Reshaping a minibinder against a Bacillota HPr family protein

The starting design is a 70-residue minibinder that lays two helices and its N-terminal loop against the target, an HPr family phosphocarrier protein from Bacillota. Every structure and binding effect described here comes from computation, not measurement.

Target sequence: MREFWIRLGSMEDVEEFVSIATSRAFPISVRDDQHKIRGGSFMEMFCLDFNQPLRVVVQCSEEELGALRRDAERFLVK

Starting design: QFSASTLRRMVRKARRILRRHRRRAGGRYTPQVRRDISLLEIAKAKLRRAMIAEGEEPEEEEEEEEEEED

Predicted starting complex, target first:
């Protein structure tokens, strides 16, 4: 299990992240302190509190994680 | 933290997504469509809160009337 943190500050950020997540061959989970949702679902993003950093959780290879983090680089918190 | 203006745009996109999923379901009330409806209500609630926080008067009927045309 691998994880990293993001912050999404606009509708455009949400749309871009959903697009990135949808392009992967592995499931992407996004979580805040209350909810766990599918990162490839624009609809499910409404459950999240965007005022806090969001935890991205995946089960994928190190190479797959690296590619994902590069595409999501502008959203990374840590 | 999203503004009412931003949430209004997001709700409009969510309505388009729901319409697409309903169309693909052939009008059936599938679990996905049911979940989409619930999520849209959450989105509308967030929009109402943002409108109130910004001093706007919520217009709850505006988009629902467009959706419920006979």

In the binder's opening loop, Gln1 forms a backbone hydrogen bond to target Asn51, and Phe2 rests on target Gly9, Ser10, Val14 and Phe50. The first helix brings Arg9, Met10, Lys13, Ala14 and Ile17 against a hydrophobic surface made of target Met11, Phe42, Met43 and Phe46. The second covers target Met43, Glu44 and Phe46 with Asp36, Leu39, Ile42 and Ala43, while its Lys46 hydrogen-bonds to the target backbone. Binder Arg9, Lys13 and Arg35 form salt bridges with target Glu12, Glu15 and Glu44, respectively.

All replacements are in the binder, and each mutant is built from, and compared with, the best design so far.

What does p.Ile42Val do in the second helix?

Result: Predicted affinity is about the same, and the starting design stays. Valine is a methyl group shorter than isoleucine but still reaches target Phe46, so that extra carbon seems to add little.

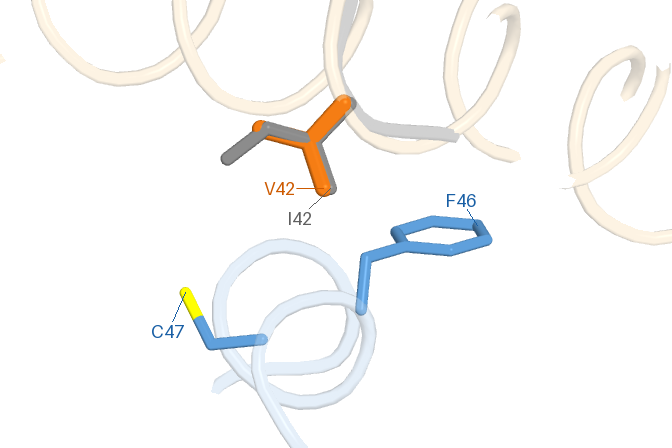
The p.Ile42Val replacement beside target Phe46 and Cys47, with the old side chain gray, the new one orange and target residues blue. Only one of the repeated predictions is pictured each time, with dashes for its possible hydrogen bonds; the discussion ignores those that don't recur across predictions.

How does p.Phe2Val affect the opening loop?

Result: The mutant is a far poorer predicted binder and has no reliable docked position. The Phe2 ring spans target Gly9, Ser10, Val14 and Phe50. Valine is also hydrophobic, but probably too short to cover this patch.

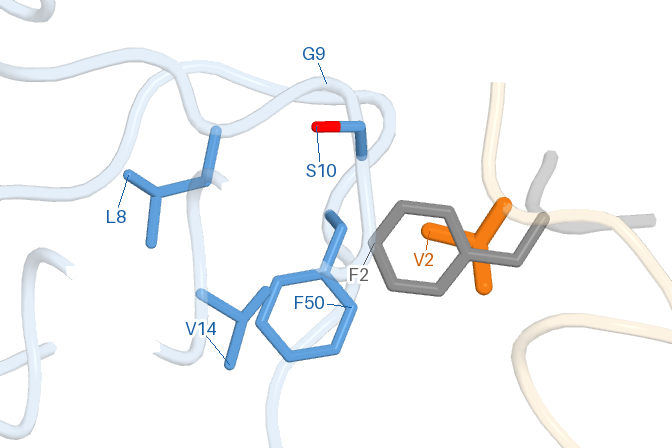
The p.Phe2Val replacement with target Leu8, Gly9, Ser10, Val14 and Phe50.

What follows from p.Leu39Trp?

Result: Computed binding goes down sharply. Tryptophan keeps leucine's contacts with target Met43 and Glu44 and also reaches target Ile37 and Cys47. However, binder Arg35 loses its salt bridge to target Glu44, and binder Ile42 leaves target Phe46. The double ring appears to make room for itself at its neighbors' expense.

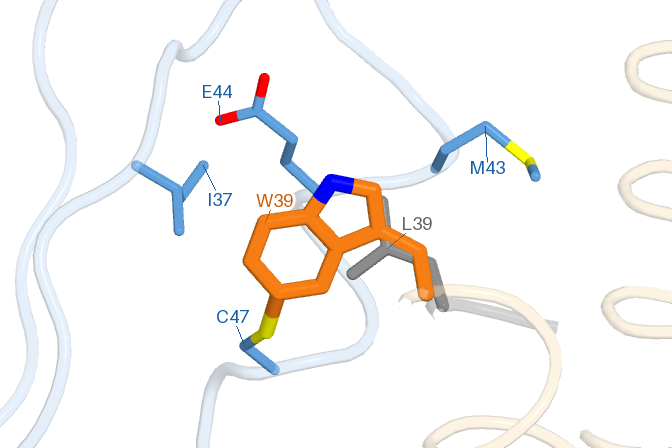
The p.Leu39Trp replacement with target Ile37, Met43, Glu44 and Cys47.

How does p.Ala14Gly/p.Leu39Asn/p.Ile42Val fare?

Result: The modelled interaction gets weaker. Gly14 only grazes target Met43 and Phe46, where alanine was packed. Asn39 puts a polar amide in leucine's place against target Met43 and Glu44, and Val42 shifts from target Phe46 to Cys47. Thinner hydrophobic cover may be the cost, but no single replacement can be blamed.

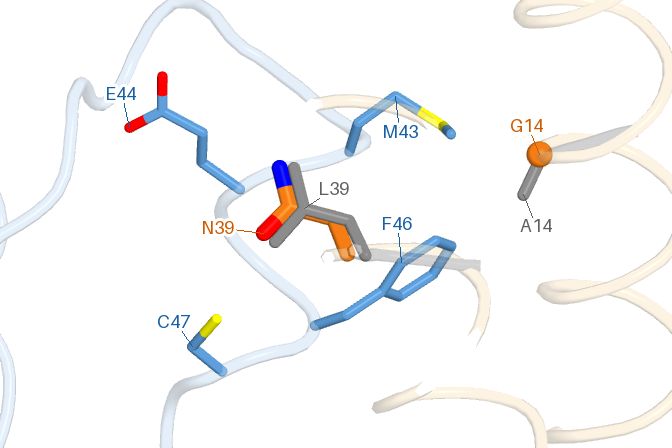
The p.Leu39Asn and p.Ala14Gly replacements with target Met43, Glu44, Phe46 and Cys47.

What comes of p.Lys13Gln/p.Leu40Thr/p.Ala43Met?

Result: Predicted affinity is much lower, and the binder's placement becomes uncertain. Glutamine lacks the charge that pairs Lys13 with target Glu15, and methionine needs more room than Ala43 occupies against target Phe46. Either could matter, while Leu40 only brushes target Met43 to begin with.

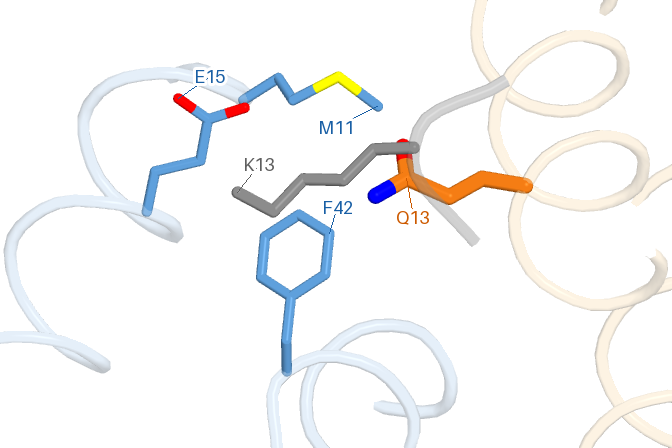
The p.Lys13Gln replacement with target Met11, Glu15 and Phe42.

What is the effect of p.Ala14Phe in the first helix?

Result: The replacement is computed to be strongly unfavorable, with no trustworthy model of the complex. Alanine's methyl group already meets target Met43 and Phe46. A ring suits them chemically, but there is probably no space for it.

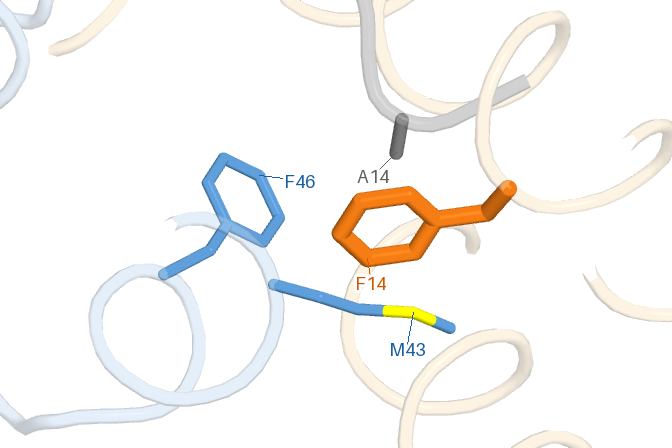
The p.Ala14Phe replacement with target Met43 and Phe46.

How does the second helix respond to p.Leu39Phe/p.Ile42Lys/p.Lys46Phe?

Result: Computed binding falls steeply, and no convincing arrangement emerges. Position 39 grows bulkier beside target Met43, and position 42 brings a charge to the hydrophobic target Phe46. The binder also gives up the Lys46 amino group that bonds to the backbone of target Phe46 and Leu48. These effects cannot be separated here.

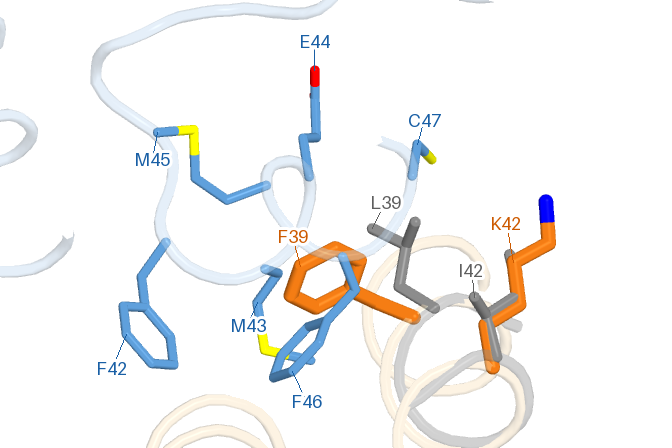
The p.Leu39Phe and p.Ile42Lys replacements, laid onto the earlier design's pose, with target Phe42 through Cys47.

What happens with p.Ala14Gly/p.Ile42Val/p.Glu59Thr?

Result: Predicted affinity is higher, and this mutant becomes the best design so far. Gly14 and Val42 both touch target Phe46 more lightly than their predecessors, and neither glutamate nor threonine at loop position 59 makes a steady target contact.

The contacts do not explain the gain, although relief of crowding is possible. The earlier mutant with Gly14 and Val42 differs in having Asn39 and Glu59, so that pair alone does not guarantee an improvement. All three replacements are carried forward.

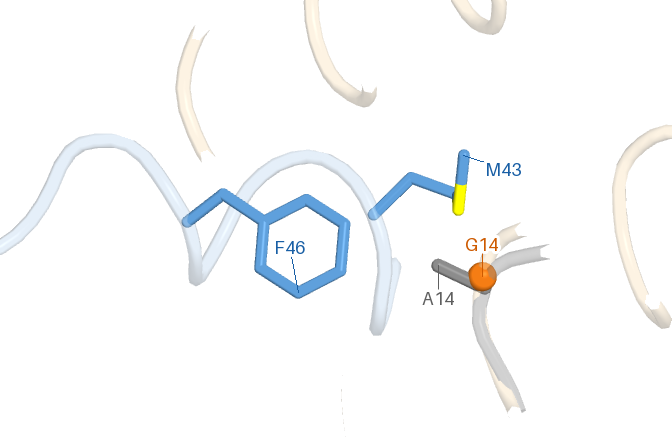
The p.Ala14Gly replacement with target Met43 and Phe46.

Where does p.Gln1Trp/p.Thr6Leu/p.Lys46Leu lead?

Result: The modelled interaction gets much weaker, and the docking is unreliable. Gln1 bonds to target Asn51 through the backbone, which tryptophan could in principle preserve, and Thr6 hardly meets target Met11. Leucine cannot make the side-chain hydrogen bonds of Lys46, a plausible cause but not an isolated one.

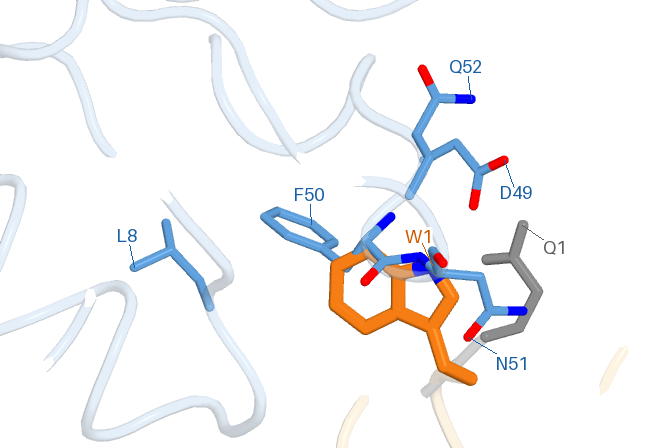
The p.Gln1Trp replacement, laid onto the earlier design's pose, with target Leu8, Asp49, Phe50, Asn51 and Gln52.

What does p.Leu39Asn/p.Ala43Ile/p.Lys46Trp bring?

Result: This is a much poorer predicted binder, without a dependable placement. Asparagine makes the contact with target Met43 more polar, branched isoleucine may crowd target Phe46, and tryptophan removes lysine's amino group from beside the target backbone. Any of them could contribute.

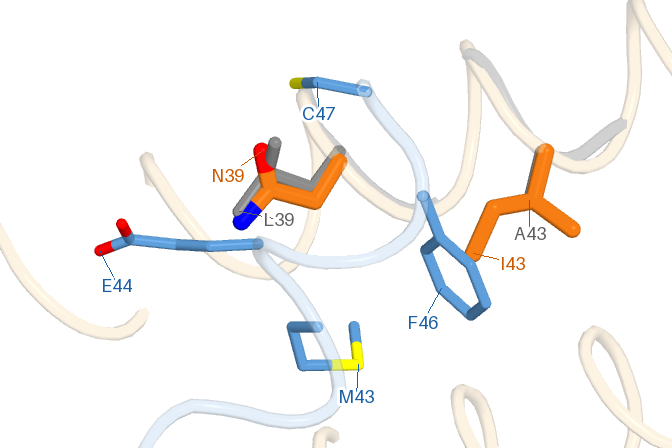
The p.Leu39Asn and p.Ala43Ile replacements, laid onto the earlier design's pose, with target Met43, Glu44, Phe46 and Cys47.

What difference does p.Ala43Gly make?

Result: Computed binding goes up, and Gly43 is carried forward in the new best design so far. Glycine scarcely touches target Phe46, where alanine was packed, but binder Val11 and Val42 now settle against that ring. Although glycine usually destabilizes a helix, removing the methyl group seems to let both helices close around Phe46. This also fits the poor predictions for the combinations containing methionine or isoleucine here.

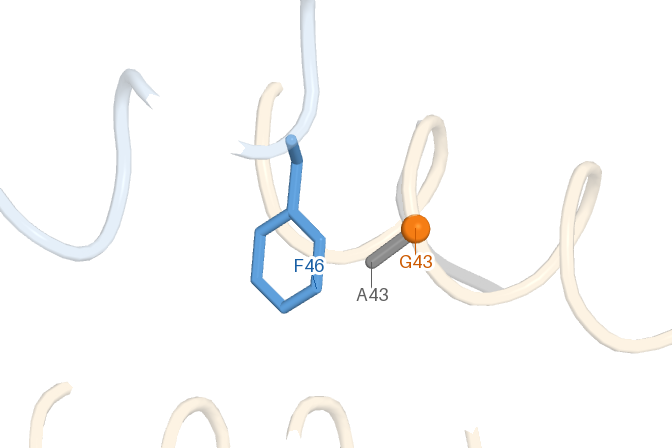
The p.Ala43Gly replacement with target Phe46.

How does p.Leu39Asn behave on its own?

Result: Predicted affinity is essentially unchanged, and Leu39 stays. Asparagine lies against target Met43 and Glu44 as leucine does, and binder Val42 gains a contact with target Cys47. In this background, position 39 apparently need not be hydrophobic.

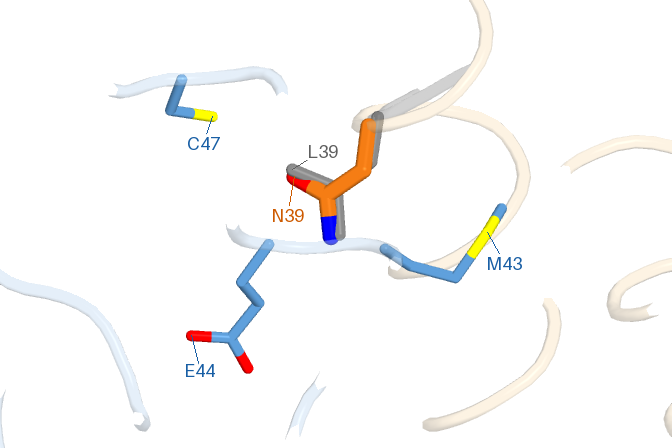
The p.Leu39Asn replacement with target Met43, Glu44 and Cys47.

What about p.Val42Ile, which restores the starting residue?

Result: The modelled interaction holds steady, so Val42 remains. Both side chains sit on target Phe46, and they again seem interchangeable.

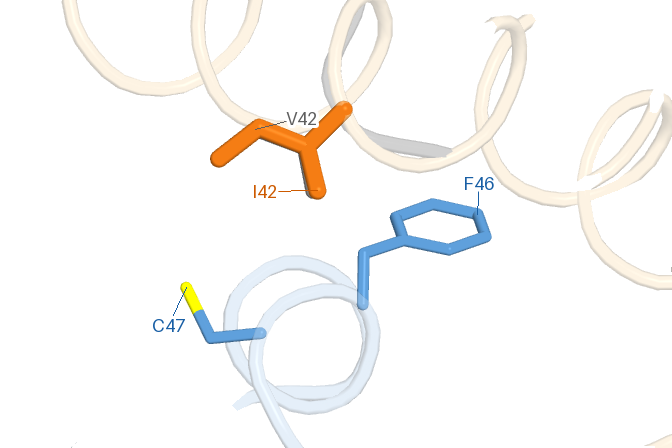
The p.Val42Ile replacement with target Phe46 and Cys47.

What does p.Leu39Phe do by itself?

Result: Computed binding stays roughly level, and the replacement is not kept. Phenylalanine retains the contacts with target Met43 and Glu44 and extends to target Cys47, without the neighboring losses seen with tryptophan. A single ring seems to fit, although tryptophan was tried in a different background.

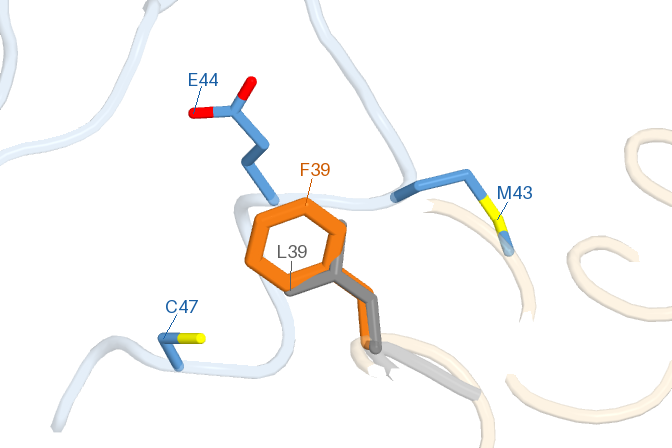
The p.Leu39Phe replacement with target Met43, Glu44 and Cys47.

How does p.Val42Leu compare?

Result: The replacement is computed to be about neutral, and valine stays. Leucine branches farther from the backbone and meets target Cys47 instead of Phe46. Either hydrophobic partner appears to serve.

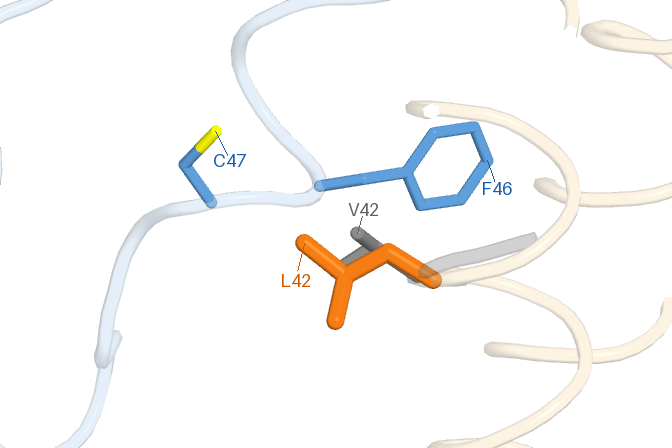
The p.Val42Leu replacement with target Phe46 and Cys47.

What is the outcome of p.Met10Gln?

Result: Predicted affinity is lower. Glutamine touches target Met11, Phe42 and Phe46 just as methionine does, and binder Leu40 even gains a contact with target Phe46. The likely problem is chemistry: an amide among these nonpolar side chains gives up water without finding good hydrogen-bond partners.

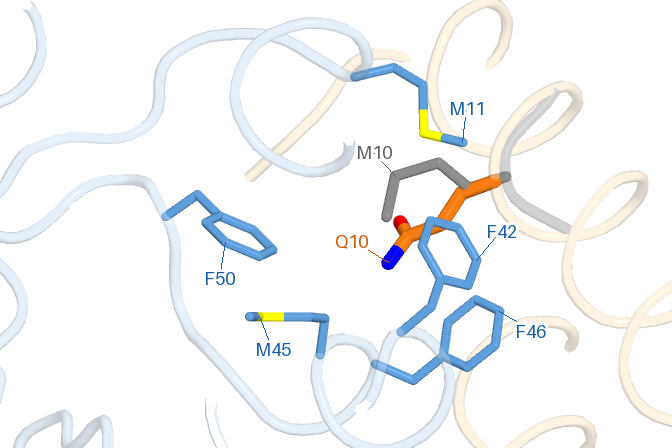
The p.Met10Gln replacement with target Met11, Phe42, Met45, Phe46 and Phe50.

How does p.Lys13Gln/p.Ile17Thr/p.Gly43Ala turn out?

Result: Computed binding goes down a long way, and the model cannot place the binder with confidence. The mutant removes the charge facing target Glu15, puts a smaller, polar side chain at the contact with target Phe42 and Met43, and returns a methyl group beside target Phe46. Only alanine at 43 has been compared separately, and that design still docks, so the other replacements probably contribute.

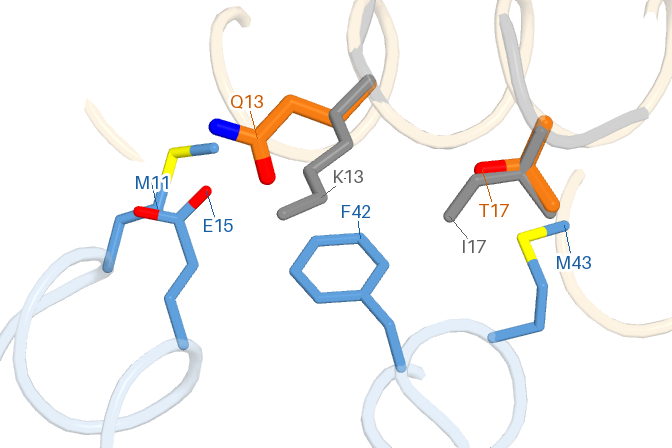
The p.Lys13Gln and p.Ile17Thr replacements, laid onto the earlier design's pose, with target Met11, Glu15, Phe42 and Met43.

What does the added hydroxyl of p.Phe2Tyr do?

Result: The modelled interaction gets weaker. Tyrosine keeps the ring contacts with target Gly9, Ser10, Val14 and Phe50 and adds hydrogen bonds to the backbone of target Leu8 and Ser10. The contacts alone do not account for the loss; perhaps the new bonds fail to repay the cost of pulling a hydroxyl out of water.

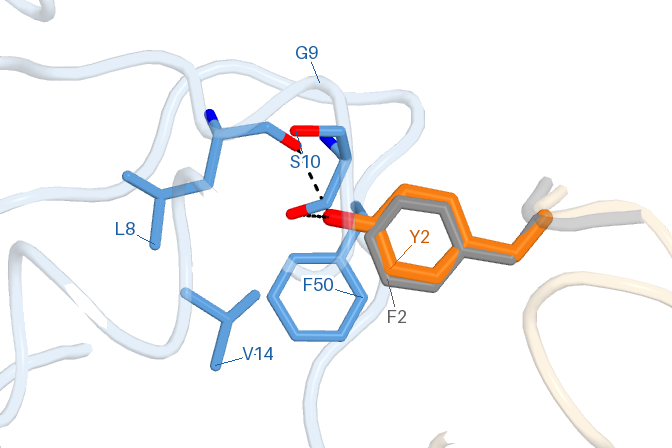
The p.Phe2Tyr replacement with target Leu8, Gly9, Ser10, Val14 and Phe50.

What changes with p.Val11Leu?

Result: Predicted affinity is much the same, and Val11 stays. Leucine rests on target Phe46 as valine does, and binder Leu40 picks up contacts with target Met43 and Phe46. The added packing brings no clear computed benefit.

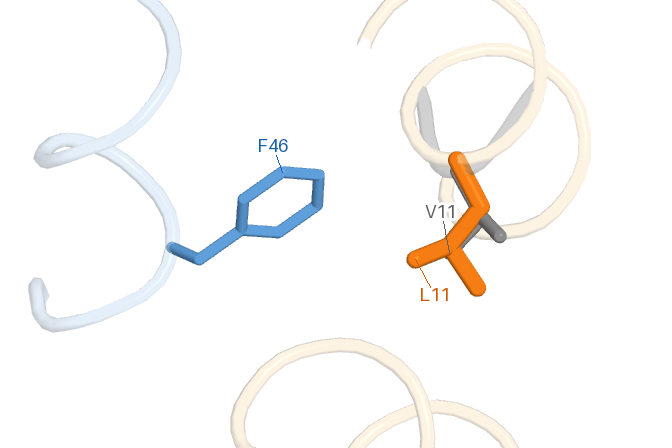
The p.Val11Leu replacement with target Phe46.

The best design overall is p.Ala14Gly/p.Ile42Val/p.Ala43Gly/p.Glu59Thr. It is a far better predicted binder than the starting design, and its interface is modelled with confidence.

Final design: QFSASTLRRMVRKGRRILRRHRRRAGGRYTPQVRRDISLLEVGKAKLRRAMIAEGEEPTEEEEEEEEEED

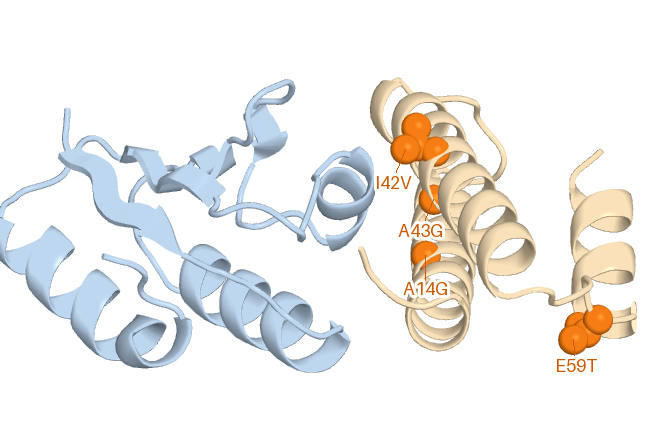
The final complex, with the target pale blue, the binder pale orange and the side chains that differ from the start as orange spheres.

The predictions favor a binder that leaves room for target Phe46 and surrounds it with moderately sized hydrophobic side chains. Glycine at binder position 43 is the one individually demonstrated gain. Position 14 also appears to need a small residue, though the benefit of glycine over alanine is not isolated. Valine or leucine serves at 11, and valine, isoleucine or leucine at 42. Position 39 accepts leucine, asparagine or phenylalanine in the final background.

The nonpolar anchors with the clearest support are binder Phe2, on target Val14 and Phe50, and binder Met10, among target Met11, Phe42 and Phe46. The models also favor keeping binder Ile17 on target Phe42 and Met43, Lys13 by target Glu15, and Lys46 by the target backbone, although these are changed only in combinations. Binder Arg35 keeps its salt bridge to target Glu44 in the final design.

The predictions argue against a ring at binder position 14, tryptophan at 39, added bulk at 43, a polar amide at 10, and valine or tyrosine at 2. On this target, they reward a close fit with matching chemistry more than additional contacts.